Scientist: The site's most distinctive residue is a phenylalanine in a loop beside a polar helix. The target is a PASTA domain-containing protein from Pseudonocardia, and the binder is a nanobody, numbered sequentially along its chain.

Target: MPRRRIALALLAVAGIAGCASSGPTWTMPDVVGQNLQAAQDAVQQPTGFEVRVTTRDLSGADRTQVEDVEWRVCTQTPEPGAEITRESMVDLGVVRQAEDC

Starting nanobody: EVQLVESGGGLVQPGGSLRLSCAASGGIFSTAVMGWFRQAPGKEREFVAAIKVSRSLPAYADSVKGRFTISADNSKNTAYLQMNSLKPEDTAVYYCAKKDDNSEFDWGQGTLVTVSS

Predicted structure:
Amino acid sequence: MPRRRIALALLAVAGIAGCASSGPTWTMPDVVGQNLQAAQDAVQQPTGFEVRVTTRDLSGADRTQVEDVEWRVCTQTPEPGAEITRESMVDLGVVRQAEDC
Amino acid sequence: EVQLVESGGGLVQPGGSLRLSCAASGGIFSTAVMGWFRQAPGKEREFVAAIKVSRSLPAYADSVKGRFTISADNSKNTAYLQMNSLKPEDTAVYYCAKKDDNSEFDWGQGTLVTVSS
């Protein structure tokens, strides 16, 4: 018995209106190697504090960063030069100043 | 619930000064970011100034740098915007705003500033 499959699917791709984030955009600075206070200031002060910054203890011990100057940035997301907006979540991976990354 | 009460708006001549106040209640003031935004008729709300209260660290829009000064008084849970050398283009409703880290801003009701001859 012959199986006839006639599938002519003309998919008209409707133009997708981009999801525009409203408001200003900024450029992510390079903050690796800075102390955590300087790094947060470099992200937040030019952005009017609209961009959120989270931190993560890279040792895995989940230590709280009470004195930001005692911590050093080892990783950043997003990378330097990336576009950030008020919807962005900036993540800084940190260790204490004397610790290796 | 955060509540923000702006005061100090009014009519002023070009070159004049005004001081806006924003009394905050609810949440923690000492670790907050306090801000001022403004909206002129027919325009989008724009950033004016903000301060990270814990470190007295300010930020300003380029259009107001050197003319406006933001400050905060922890003992009164109040932020201030000193506006000097006012221009007609500073005419707007000024909104106080407050946020904690990782939150969105809470907003006041606004106070009108009119700069006109």

Colleague: That phenylalanine is target F49. The structures here are models, so every effect on binding is a prediction too.

Scientist: The first round swaps R55V in the nanobody's CDR2 and K99P in CDR3. R55 lies against target Q37 and forms a salt bridge with D41, while K99 hydrogen-bonds to the target F49 backbone. What happens?

Colleague: Predicted affinity is far lower, and no reliable pose emerges. Valine cannot form a salt bridge and proline cannot donate a hydrogen bond, so either loss could matter.

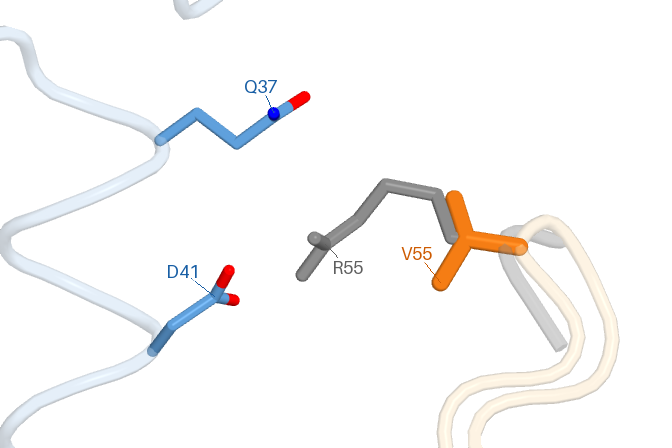
R55V is overlaid on the earlier pose near target Q37 and D41, with the old side chain gray, the new orange and target residues blue. Only one of the repeated predictions is pictured each time, with dashes for its possible hydrogen bonds; some don't hold up in repeat predictions, and the text doesn't count them.

Scientist: What about L57N and A59T in CDR2? Both original residues touch target Q45 and F49, and L57 also meets D41.

Colleague: The pair comes out far behind in the prediction, with its placement uncertain. Polar groups may be poor covers for a phenyl ring.

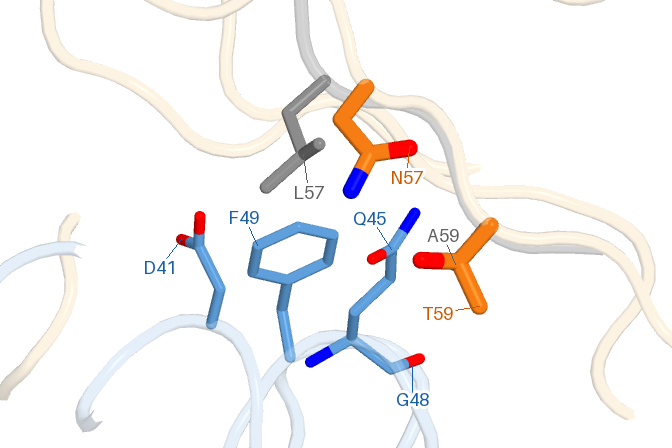
L57N and A59T are overlaid on the earlier pose near target D41, Q45 and F49.

Scientist: Next come V33T, R55N and F105Y. In CDR1, V33 touches target F49; R55 pairs with target D41; and F105 in CDR3 rests on target E50.

Colleague: The calculation strongly disfavors them and finds no dependable pose. Losing arginine's charge is again a suspect, though not isolated.

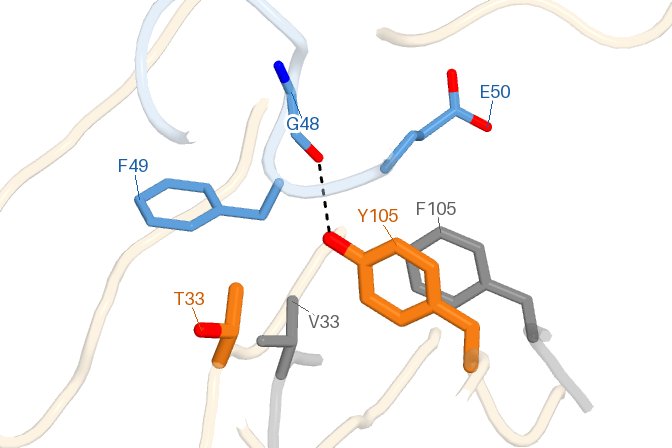
V33T and F105Y appear with target G48, F49 and E50.

Scientist: And A50V, L57F and N102D? CDR2's A50 and L57 flank target F49, while CDR3's N102 grazes target R52, V53 and T54.

Colleague: They are expected to hurt badly, and the docking becomes uncertain. Larger side chains may crowd the ring.

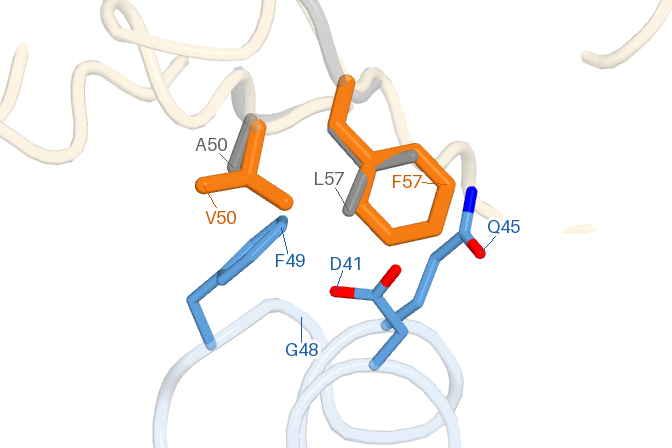
A50V and L57F are overlaid on the earlier pose near target Q45 and F49.

Scientist: How about S103R with F105Y, both in CDR3? S103 brushes target R52, and F105 lies on target E50.

Colleague: Predicted affinity is about unchanged. The pose shifts, R103 finds no lasting partner, Y105 only skims target G48, and framework F37 leaves target E50. Those E50 contacts may be dispensable.

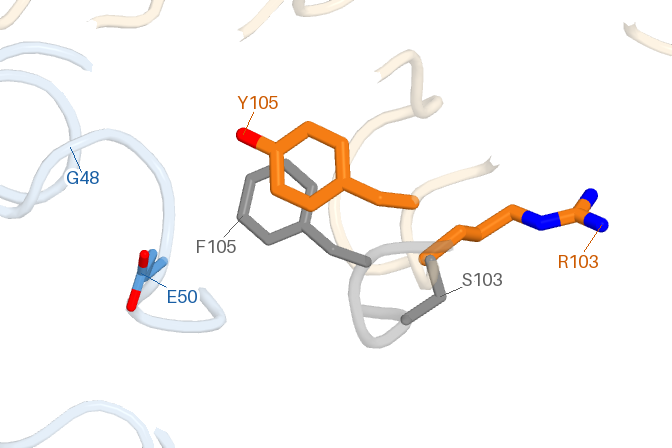
S103R and F105Y appear with target G48 and E50.

Scientist: Now take I28T, L57Y and P58K. CDR1's I28 has no regular contact, L57 spans target D41, Q45 and F49, and P58's backbone hydrogen-bonds to target Q45.

Colleague: This comes out behind in the prediction. In a shifted pose, Y57 hydrogen-bonds to target Q40 and D41, and K58's backbone to target Q37, while T28 stays unengaged. R55 loses its salt bridge, which the new bonds may not repay.

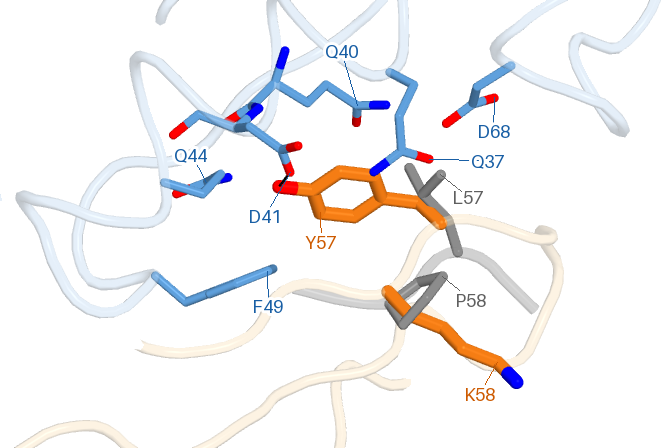
L57Y and P58K appear near target Q37, Q40, D41 and F49, with the old binder overlaid on the new pose.

Scientist: What of V33Y, K52D and R55Y? V33 and CDR2's K52 touch target F49, and R55 pairs with target D41.

Colleague: Predicted affinity drops steeply, without a trustworthy pose. Removing positive charges and adding a negative one probably suits this acidic patch poorly.

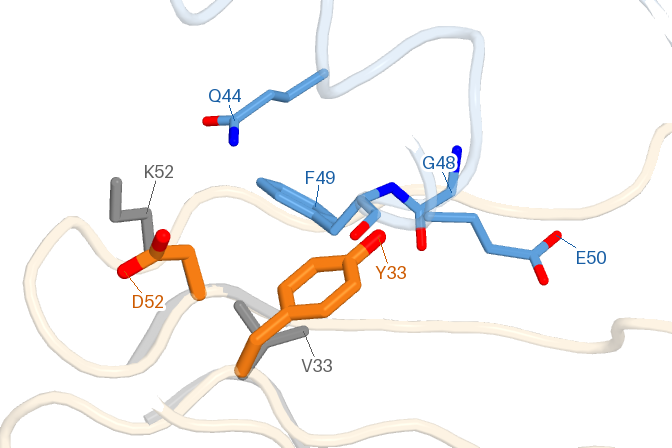
V33Y and K52D are overlaid on the earlier pose near target Q44, F49 and E50.

Scientist: Suppose V33D joins F105Y, changing the residues against target F49 and E50 respectively?

Colleague: The calculation rates it about level. The pose moves, D33 still touches target F49, and K99 now leans on it too. Y105 keeps target E50 and hydrogen-bonds to the G48 backbone. Position 33 apparently need not be hydrophobic.

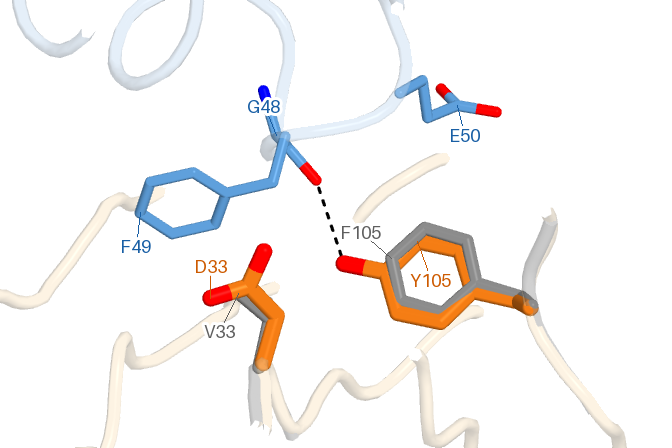
V33D and F105Y appear near target G48, F49 and E50, with the old binder overlaid on the new pose.

Scientist: Then V33L, A50L and N102T? V33 and A50 border target F49, and N102 lightly touches the target strand around V53.

Colleague: These are heavily disfavored by the calculation, with no settled pose. The leucines may overfill the space around the ring.

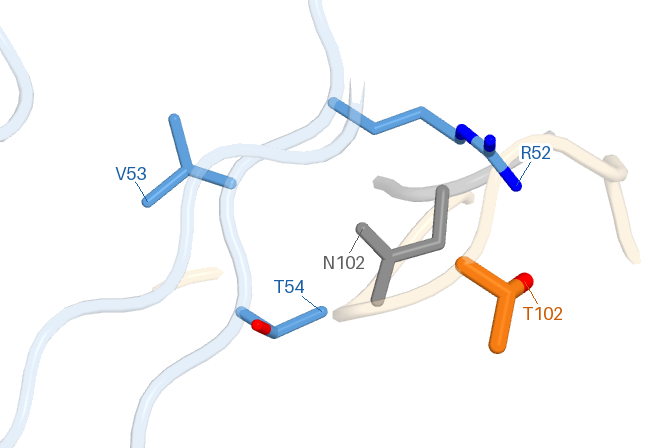
N102T appears with target R52, V53 and T54.

Scientist: V33M and K52F also replace residues touching target F49. How do they fare?

Colleague: They fall far behind in the prediction and cannot be placed reliably. Extra hydrophobic material evidently isn't enough, perhaps because shape matters more.

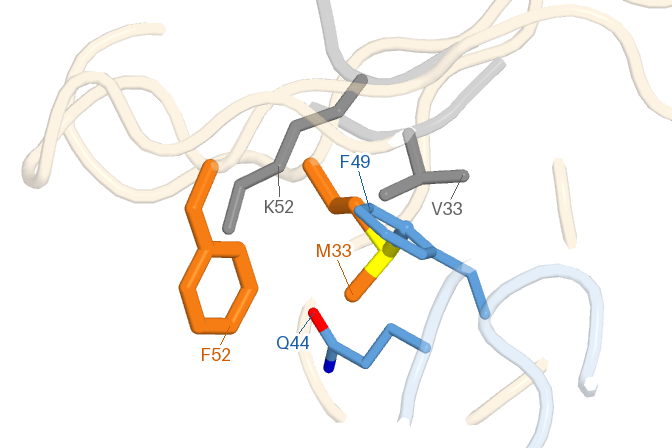
V33M and K52F appear with target Q44 and F49.

Scientist: And A50L with R55H, where A50 meets target F49 and R55 meets target Q37 and D41?

Colleague: Expect them to hurt severely; the model offers no convincing pose. Leucine may crowd the ring, while histidine is shorter than arginine and mostly uncharged.

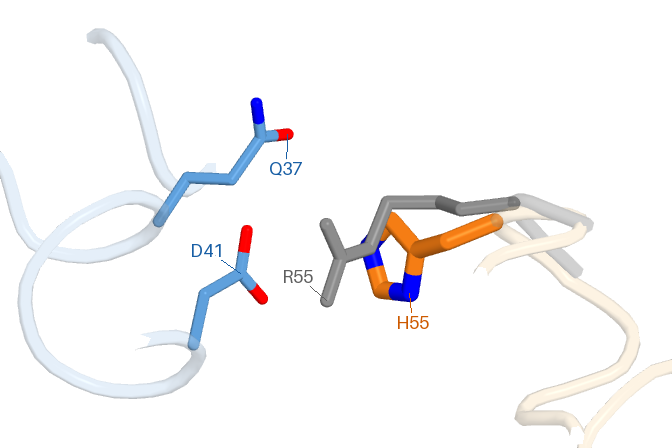
R55H is overlaid on the earlier pose near target Q37 and D41.

Scientist: What about D101G and N102E in CDR3? D101 has no consistent partner, and N102 grazes target R52, V53 and T54.

Colleague: Predicted affinity is higher, making this the running best. G101 stays unengaged, but E102 rests on target V53 and hydrogen-bonds to its backbone and to target Q44. Glutamate's reach may help, possibly aided by glycine's flexibility.

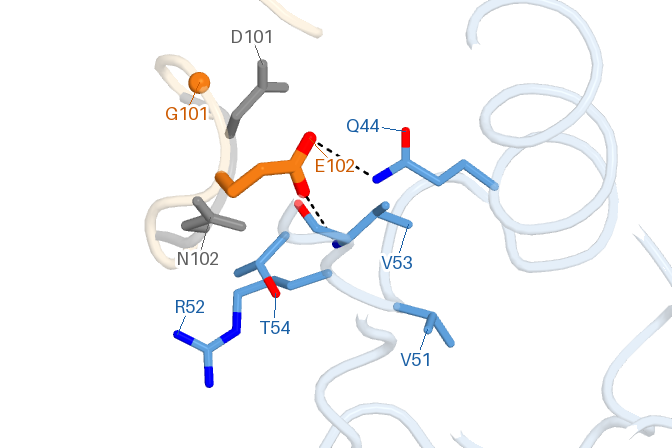
D101G and N102E appear with target Q44, R52, V53 and T54.

Scientist: From there come S56V, G101D and E102N. Neither CDR2's S56 nor G101 holds a contact, while E102 bonds to target Q44 and V53.

Colleague: The prediction is essentially level, so the running best stands. V56 stays free and N102 makes only glancing contact, but D101 now hydrogen-bonds to target Q44 and pairs backbones with target V53. Either CDR3 position seems able to supply these links.

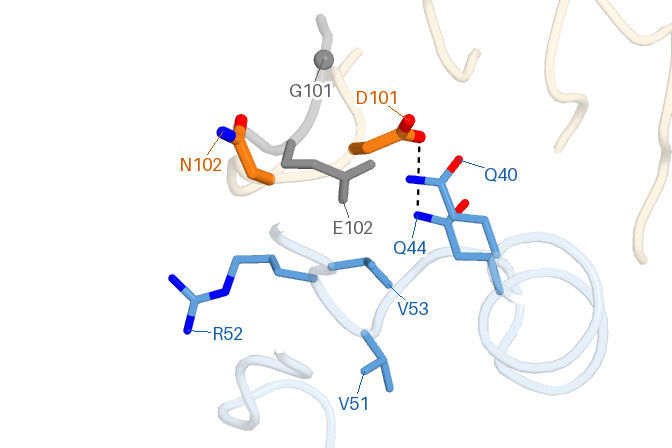
G101D and E102N appear with target Q44, R52 and V53.

Scientist: Next are V53L, S56G and E102Y. The nanobody's own V53 and S56, in CDR2, lack stable contacts; E102 links to target Q44 and V53.

Colleague: The calculation puts them far behind, with no credible pose. With glycine at 101, losing glutamate may leave nothing to hold that spot.

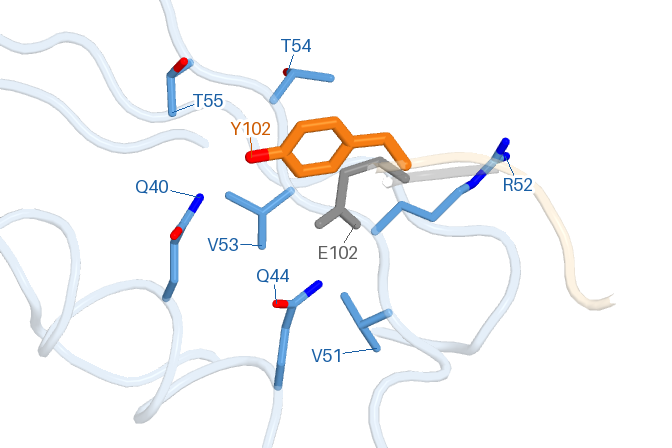
E102Y is overlaid on the earlier pose near target Q44, V53 and T54.

Scientist: How about V33I, G101D and E104L? V33 touches target F49, G101 is unengaged, and CDR3's E104 brushes target R52.

Colleague: Predicted affinity is much higher, and all three carry forward. I33 keeps target F49, D101 bonds to target Q44 and the V53 backbone, and L104 lies against target R52, plausibly along its hydrocarbon stem. E102 gives up its hydrogen bonds and settles on target T54. K52 gains a bond to target Q44, while A50 leaves F49. No single swap can take the credit.

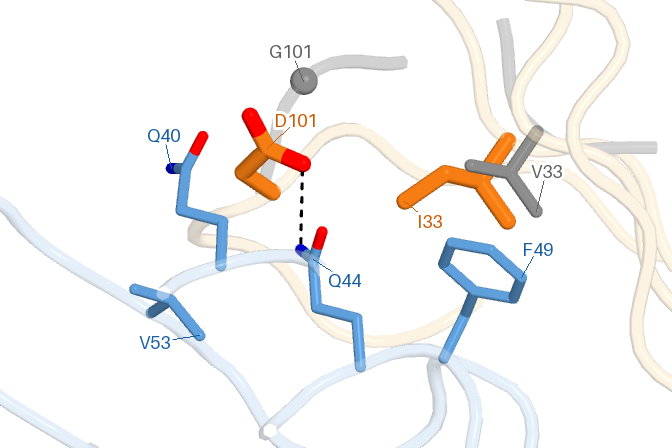
V33I and G101D appear with target Q44, F49 and V53.

Scientist: Now P58K and E102D? P58's backbone bonds to target Q45, and E102 rests on target T54.

Colleague: They are expected to help and join the running best. K58 keeps the backbone bond, D102 only skims the target strand, and A50 returns to target F49. Those small changes don't clearly explain the gain.

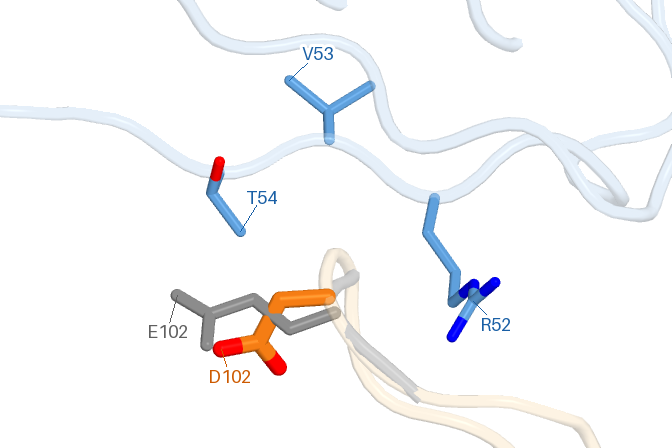
E102D appears with target R52, V53 and T54.

Scientist: What about R55K, K58R and L104Y, at the contacts with target D41, Q45 and R52 respectively?

Colleague: The calculation disfavors them. Yet K55 forms salt bridges with target D41 and D68, R58 keeps the backbone bond, and Y104 adds a hydrogen bond to target R52. The contacts don't account for the decline.

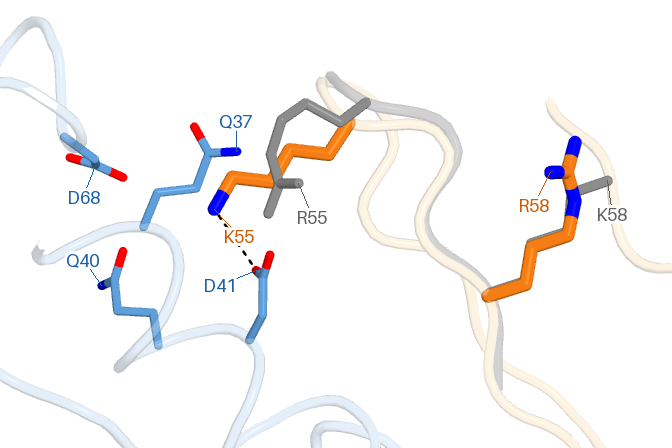
R55K and K58R appear with target Q37, Q40, D41 and D68.

Scientist: And K99L, D102S and L104E? K99 bonds to the target F49 backbone, D102 skims the strand, and L104 lies on target R52.

Colleague: Predicted affinity is far lower, and the pose is unresolved. Losing lysine's hydrogen bond or leucine's packing could be responsible.

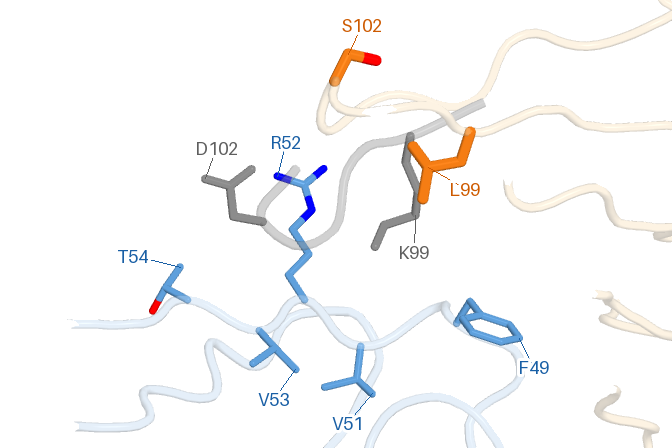
K99L and D102S appear with target F49, R52, V53 and T54.

Scientist: Which design is best overall?

Colleague: The one differing from the start by V33I, P58K, N102D and E104L. It comes out far ahead in the prediction, with a confidently modeled interface.

Final nanobody: EVQLVESGGGLVQPGGSLRLSCAASGGIFSTAIMGWFRQAPGKEREFVAAIKVSRSLKAYADSVKGRFTISADNSKNTAYLQMNSLKPEDTAVYYCAKKDDDSLFDWGQGTLVTVSS

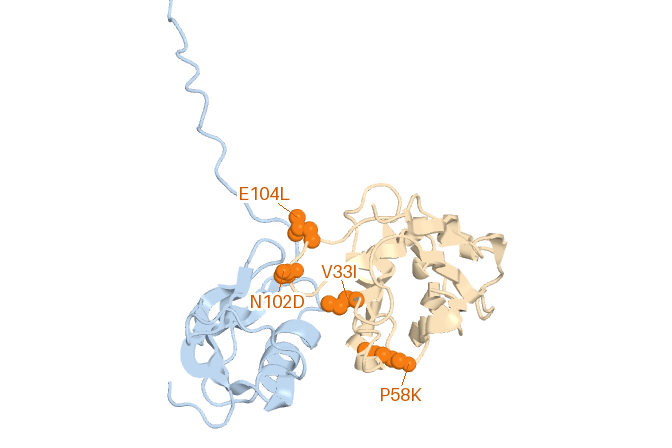
The final complex shows the target in pale blue, the binder in pale orange and side chains differing from the start as orange spheres.

Scientist: So what does this target want?

Colleague: The predictions favor a close fit around target F49: isoleucine at nanobody position 33, small alanines at 50 and 59, leucine at 57, and lysines at 52 and 99 that also hydrogen-bond to target Q44 and the F49 backbone. Along the helix, they favor R55 opposite target D41 and a backbone bond from position 58 to target Q45. On the strand side, they favor an acidic CDR3 residue reaching target Q44 and V53, with leucine at 104 against target R52. Position 105 accepts either phenylalanine or tyrosine.

Since the swaps come in groups, individual blame stays uncertain. Still, the predictions argue against crowding target F49, replacing R55 or L57, removing the lysines at 52 and 99, or assuming that extra hydrogen bonds make a better design.